A cysteine lies among the strands of the target, a Velvet domain-containing protein from Sordariaceae, forming a largely nonpolar patch with a nearby leucine and tryptophan. A 91-residue minibinder lays its first helix across this patch. All structures and binding effects described here are computed estimates that no experiment has tested.

Target sequence: MSTSTSGGASFVVQPPEFILTEQNINILAVVRYGPLPPTLLPEDLHALLCLGNPDAKPLADRTVYPVQTGQGLAVTGVALPGEEDRHGAPYAFFLFHNAKFPKEGNYKVGISINEDKIDLTNLAQLWSREFTVGEVAGDMRRSPGEQRIIDKLKDAGVFGAN

Starting binder: SEEEEEENRVILPYRQLSVEGRLRYLHASLQLLGLDADGQAARLRAWLADDPRRFGVLVLEKDDVRVELEVVAVDEEEGTVTIRARVRRRR

The two are predicted to dock like this:
Amino acid sequence: MSTSTSGGASFVVQPPEFILTEQNINILAVVRYGPLPPTLLPEDLHALLCLGNPDAKPLADRTVYPVQTGQGLAVTGVALPGEEDRHGAPYAFFLFHNAKFPKEGNYKVGISINEDKIDLTNLAQLWSREFTVGEVAGDMRRSPGEQRIIDKLKDAGVFGAN
Amino acid sequence: SEEEEEENRVILPYRQLSVEGRLRYLHASLQLLGLDADGQAARLRAWLADDPRRFGVLVLEKDDVRVELEVVAVDEEEGTVTIRARVRRRR
Repeated sequence: MSTSTSGGASFVVQPPEFILTEQNINILAVVRYGPLPPTLLPEDLHALLCLGNPDAKPLADRTVYPVQTGQGLAVTGVALPGEEDRHGAPYAFFLFHNAKFPKEGNYKVGISINEDKIDLTNLAQLWSREFTVGEVAGDMRRSPGEQRIIDKLKDAGVFGAN
Repeated sequence: SEEEEEENRVILPYRQLSVEGRLRYLHASLQLLGLDADGQAARLRAWLADDPRRFGVLVLEKDDVRVELEVVAVDEEEGTVTIRARVRRRR
């Protein structure tokens, strides 16, 4: 499923390896965290995306960050029907969508998953594969497993939701 | 003991974020830099609620790590602030 896993988190959909500058990326990444214990609800979890260099160091230059429409810099977790572990415990899924990259470069995205209840607690951090923004168009094909998750996210109405 | 010192910068897009959004953003950014900011929400929230031109230095200490946060630039047109995180680690 994911090529990167950290503390119960993994990428379900990695960023495309190649992105055209100013290309609208409908699905930039999907991350899964879990399984969730009974005391933890997906909606109490937030994931932040930052842009980093290939060495997995966050970039401070906001002019290279992707522009997103209708979505904030942090997204709330959602459970998906039929995506439980073998004991029925749910996972939290985080969708990062509607992104455009304004500047050429080689990047990774870093995802920090946090619980926001009484205080902020970091639950997981992970970095994507390296990808290139430039003049080369990428292959946007999805595996059947990735497409299943994408379809469930669409059915849950998270595309276009805040 | 031995101390290591480093400096990092975070650009916070404060105008498009509520105080709670700023808190989540800064906390997550620090965690991605390997800086533990768990349990500091009240101090971070209070610091982030003011006018960024009036932010003082915020010191976060946990275990053997001391982090000093300071706004070093405000970009009014973009609605961002640049926060310097100066880090000292003892081994």

Each variant is built on and compared with the reference, the best design so far.

## Variant 1

A41P replaces an alanine in the binder's second helix whose backbone hydrogen-bonds to target D119. The mutation is predicted to make binding worse. No reliable pose emerges, but proline lacks an amide hydrogen and may disturb that bond or the helix.

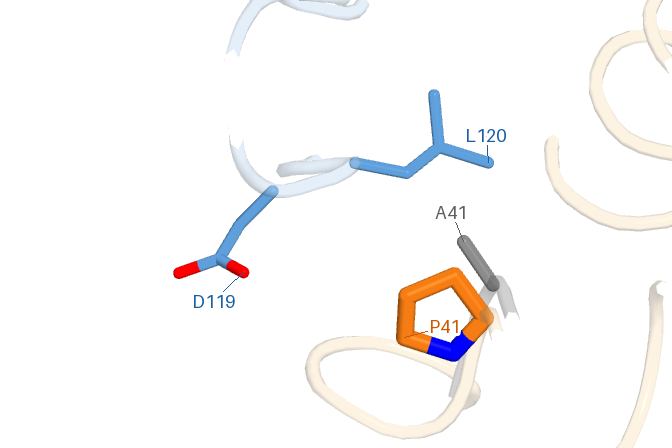
A41P near target D119 and L120, with the old side chain gray, the new one orange and target residues blue. Each close-up shows one of several predicted models, with close polar atoms joined by dashes; a bond that most other predictions lack is treated as absent in the text.

## Variant 2

L32K changes a first-helix leucine resting against target C50, G110, S112, Q125 and W127. This binder is expected to bind less avidly than the reference. Its placement is uncertain, plausibly because burying a charge in this patch is costly.

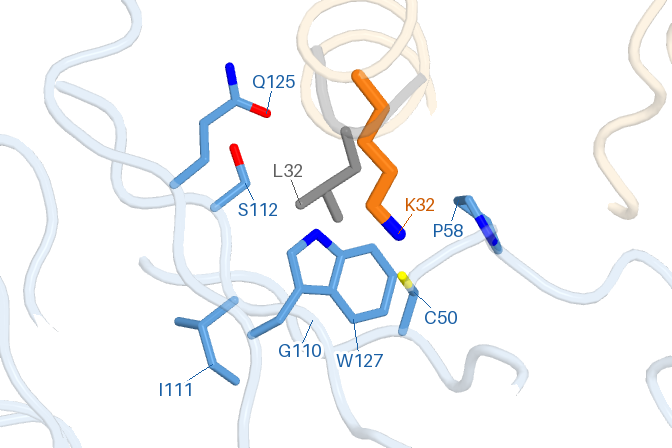
L32K laid onto the reference pose, near target C50, S112 and W127.

## Variant 3

I11E/Y25K/A41P alters a first-strand isoleucine touching target A60 and R62, a first-helix tyrosine touching target L48, and the alanine beside target D119. Modeling suggests that the combination loosens binding. No dependable pose results, and since A41P is unfavorable alone, the new charges cannot be judged.

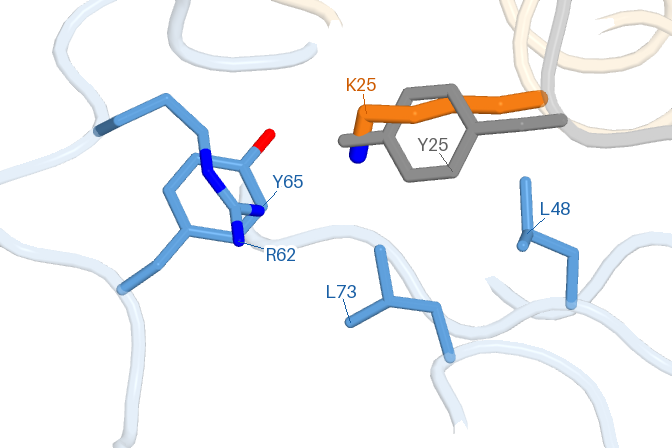
Y25K laid onto the reference pose, near target L48, Y65 and L73.

## Variant 4

I11M changes only the isoleucine against target A60 and R62. It is predicted to make binding far better, and this variant becomes the reference. Methionine keeps both contacts and adds target Y65, probably because its longer, flexible side chain can reach the aromatic residue.

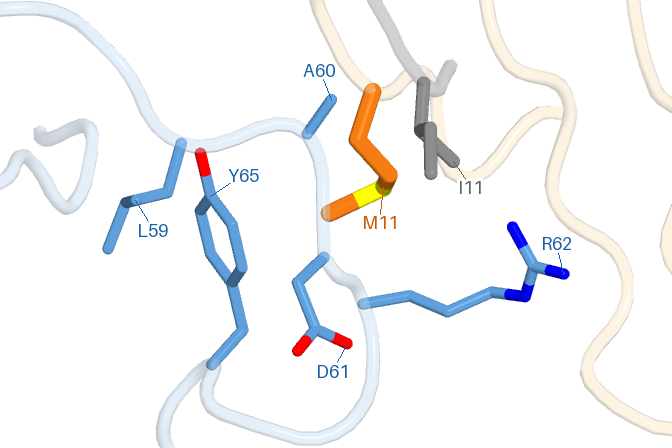
I11M near target A60, R62 and Y65.

## Variant 5

A28H/L32M/D38N changes a first-helix alanine on target L48, the leucine on target C50 and W127, and a loop aspartate bonded to the backbone of target N122. The binder is expected to bind far more avidly, and all three mutations carry forward.

Binder H28 spans target L48, L49, C50, I111 and S112, hydrogen-bonding to S112 and the C50 backbone. Binder M32 adds target I111, Q125 and L126 and a backbone hydrogen bond to W127, while binder N38 keeps the loop's bond. The pose also shifts, pairing the backbones of binder R9 and target R62. Fuller coverage of the patch probably helps, but no single mutation can be credited.

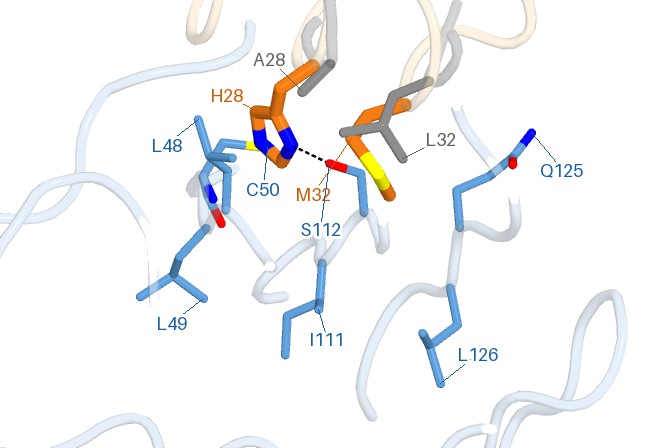
L32M and A28H near target L48, C50, S112 and L126.

## Variant 6

E7L/L17M/N38G changes a first-strand glutamate grazing target L59, a loop leucine grazing target L73, and the asparagine against target T121 and N122. The modeled complex suggests much looser binding. Positions 7 and 17 remain marginal, whereas glycine makes no lasting contact, so losing the loop's anchor is the likeliest cause.

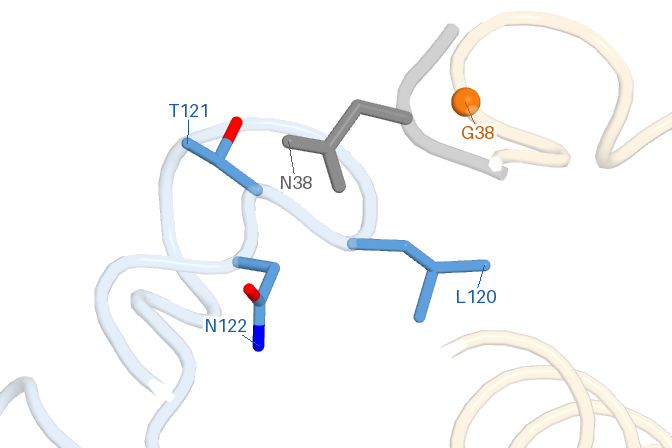
N38G near target L120, T121 and N122.

## Variant 7

R9D/L33I/N38Q replaces the arginine whose backbone pairs with target R62 and V64, a first-helix leucine on target V64, and the asparagine bonded to target N122. These mutations are predicted to make binding far worse. Position 9 loses its pairing, isoleucine meets target P58 instead, and glutamine loses the loop's bond. Both flanks of the interface appear to suffer.

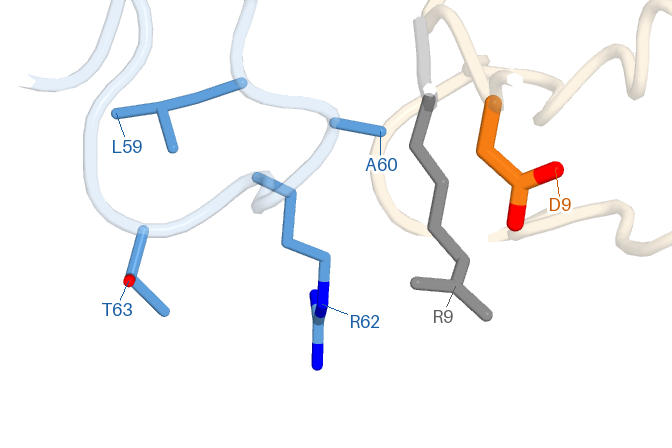
R9D near target A60, R62 and T63.

## Variant 8

M11I/R24K/Q31H changes the methionine now on target Y65 and P66, plus two first-helix residues: an arginine salt-bridged to target D116 and a glutamine against target N122. The binder is expected to bind more avidly and becomes the reference.

Isoleucine keeps the backbone pairing with target V64 and adds target T63, histidine hydrogen-bonds to target N122, and lysine gives up the salt bridge. A β-branched residue may suit the paired strand in the shifted pose, although the reversion is not tested alone.

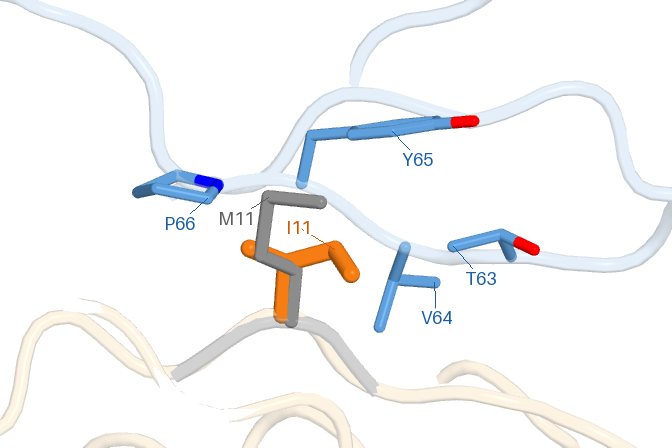
M11I near target T63, V64, Y65 and P66.

## Variant 9

L17M/K24S/M32N alters the leucine on target L73, the lysine brushing target D116, and the methionine spanning target C50 and W127. The modeled complex suggests that binding loosens greatly. Asparagine retains only those two partners, and binder H28 loses its bond to target C50. Positions 17 and 24 change little, which points to a need for a long nonpolar side chain at 32.

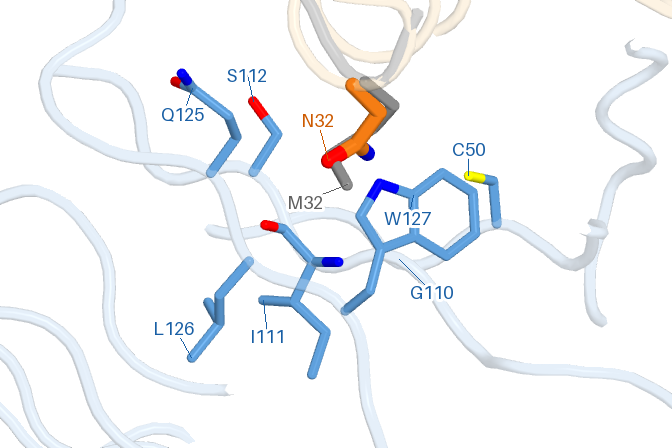
M32N near target C50, I111, L126 and W127.

## Variant 10

N8Y/H27I/N38D changes a first-strand asparagine bonded to target R62, a first-helix histidine on target L120, T121 and N122, and the asparagine on that same target loop. The set is predicted to make binding worse. Tyrosine trades the hydrogen bond for packing, isoleucine reaches only target L120, and aspartate keeps its bond but packs less. These small losses probably add up.

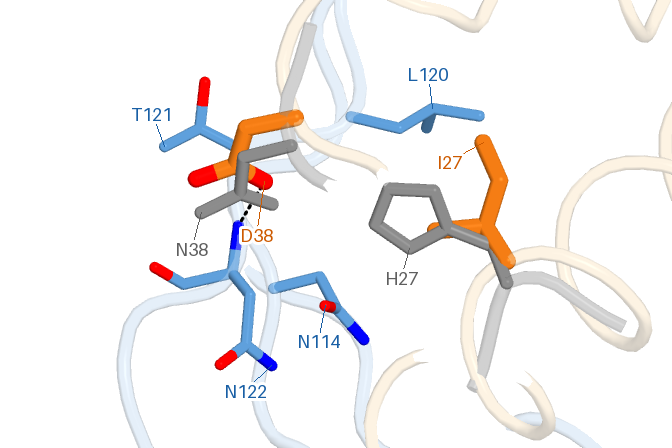
N38D and H27I near target L120, T121 and N122.

## Variant 11

E6Q/Y25K/A41S replaces a first-strand glutamate salt-bridged to target R62, the tyrosine now on target C50, P66 and L73 and bonded to the Y65 backbone, and the alanine grazing target D119. The binder is expected to bind less avidly than the reference. Serine gains hydrogen bonds to target D119 and L120, but these apparently cannot repay the lost salt bridge and aromatic packing.

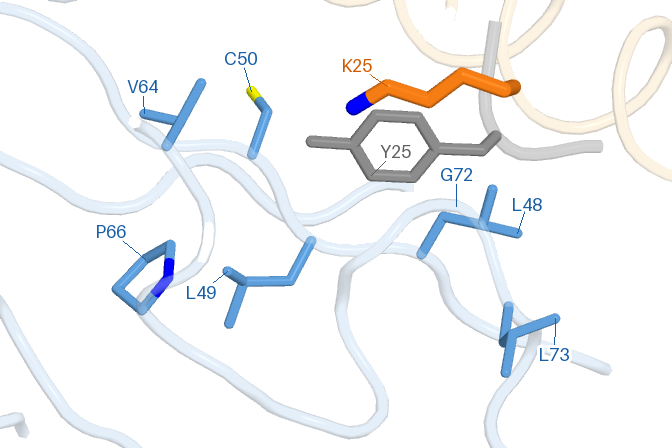
Y25K near target C50, P66 and L73.

## Variant 12

R9V/G21V/N38H changes the arginine paired with target R62 and V64, a first-helix glycine near target L73, and the asparagine bonded to target N122. Modeling suggests much looser binding. Without a trustworthy pose, contacts cannot explain the result.

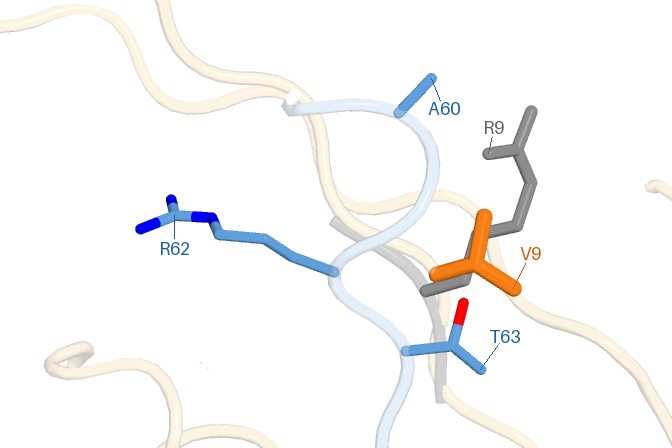
R9V laid onto the reference pose, near target A60, R62 and T63.

## Variant 13

E7R/H28D/S29A replaces the histidine bonded to target C50 and S112, along with a glutamate skimming target A60 and a first-helix serine skimming target V64. The mutations are predicted to make binding far worse. Aspartate bonds to target H46 and N114 instead, and binder Y25 also leaves target C50. A short, charged side chain seems a poor substitute for the ring.

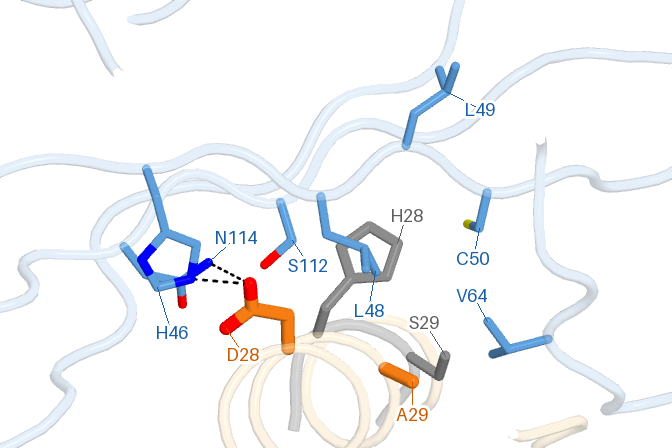
H28D and S29A near target H46, C50, V64 and N114.

## Variant 14

E6K/E7L/A41Q reverses the charge paired with target R62 and changes residues lightly touching target A60 and D119. The binder is expected to bind less avidly. Glutamine rests on target D119, but lysine forfeits the salt bridge and approaches target K57, where repulsion probably adds to the cost.

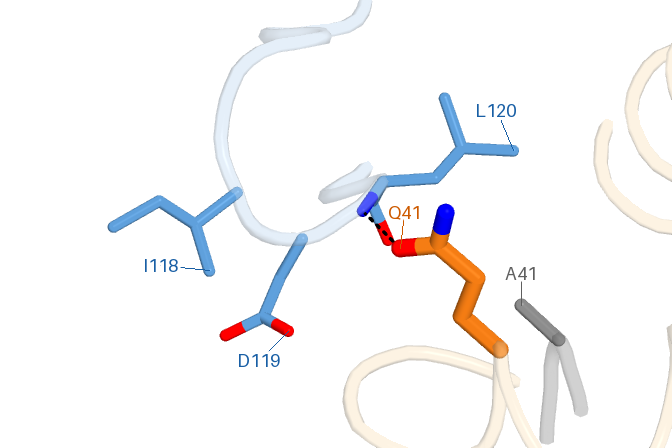
A41Q near target I118, D119 and L120.

## Variant 15

G21D/Y25W/N38Q changes the glycine near target L73, the tyrosine on target C50 and P66, and the asparagine bonded to target N122. The modeled complex suggests essentially unchanged binding, so the reference stays. Aspartate contacts target L73, and tryptophan preserves the aromatic packing. Glutamine bonds to the backbone of target L120 and N122, unlike in variant 7, so its fit seems to depend on context. Binder H28 loses its bond to target C50, perhaps offsetting any gains.

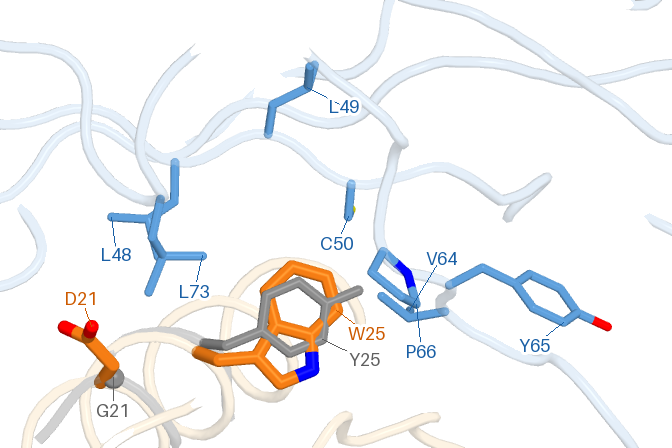
Y25W and G21D near target C50, Y65, P66 and L73.

## Variant 16

E7N/N8D/H28N alters the glutamate near target A60, the asparagine bonded to target R62, and the histidine over target C50. The combination is predicted to make binding worse. Binder D8 loses its hydrogen bond, while binder N28 bonds to target S112 and N114 but covers less surface. Hydrogen bonding alone may not replace the ring's bulk.

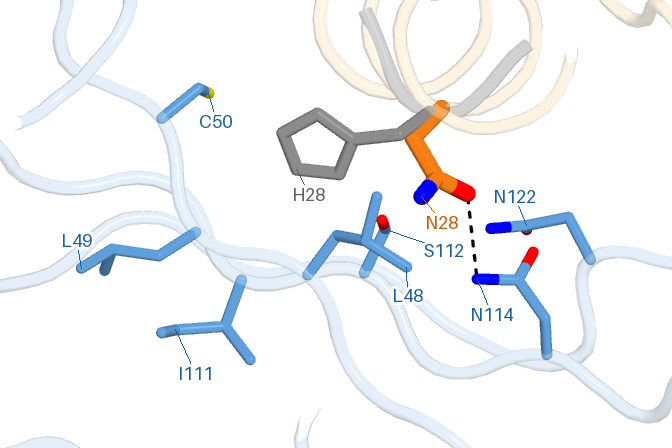
H28N near target L48, C50, S112 and N114.

## Variant 17

P13L/L17F/L33F enlarges a first-strand proline on target P66 and the leucines on target L73 and V64. The binder is expected to bind far less avidly than the reference. No convincing pose forms, so crowding is only a possible explanation.

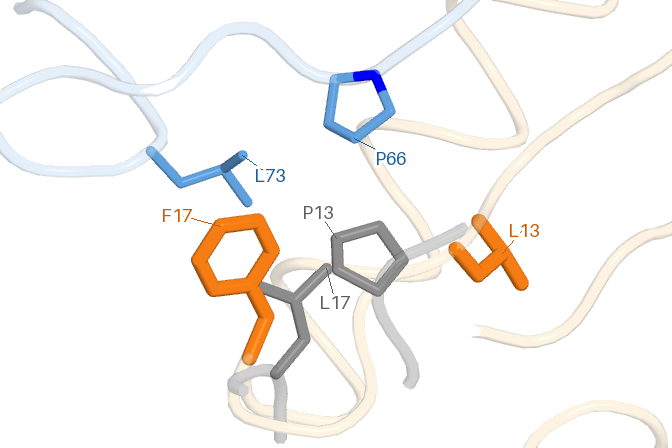
L17F and P13L laid onto the reference pose, near target P66 and L73.

## What the target asks of a binder

Variant 8 is the best design, with a confidently modeled interface and far better predicted binding than the start. It carries R24K/A28H/Q31H/L32M/D38N, position 11 having returned to isoleucine.

Final binder: SEEEEEENRVILPYRQLSVEGRLKYLHHSLHMLGLDANGQAARLRAWLADDPRRFGVLVLEKDDVRVELEVVAVDEEEGTVTIRARVRRRR

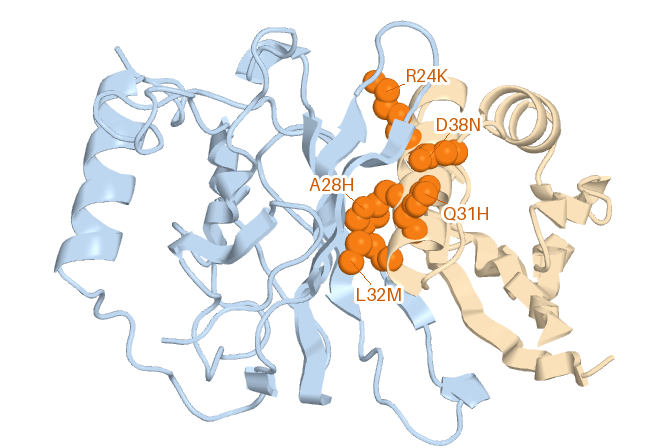
The final complex, with the target pale blue, the binder pale orange and side chains that differ from the start as orange spheres.

The predictions favor a helix that covers the patch around target C50 with an aromatic residue at binder position 25, a histidine that both packs and hydrogen-bonds at 28, and a long nonpolar methionine at 32. On one flank, they favor backbone pairing of binder positions 9 and 11 with target R62 and V64, supported by an acid at 6, asparagine at 8 and a hydrophobic side chain at 11. On the other, binder histidines at 27 and 31 and an amide at 38 engage the target from L120 to N122.

The predictions disfavor lysine or asparagine at binder position 32, short polar residues at 28, lysine at 6 or 25, glycine at 38, proline at 41, and enlarging 13, 17 and 33 together. Of these, only lysine at 32 and proline at 41 are tested alone; the rest are inferences from combined mutations.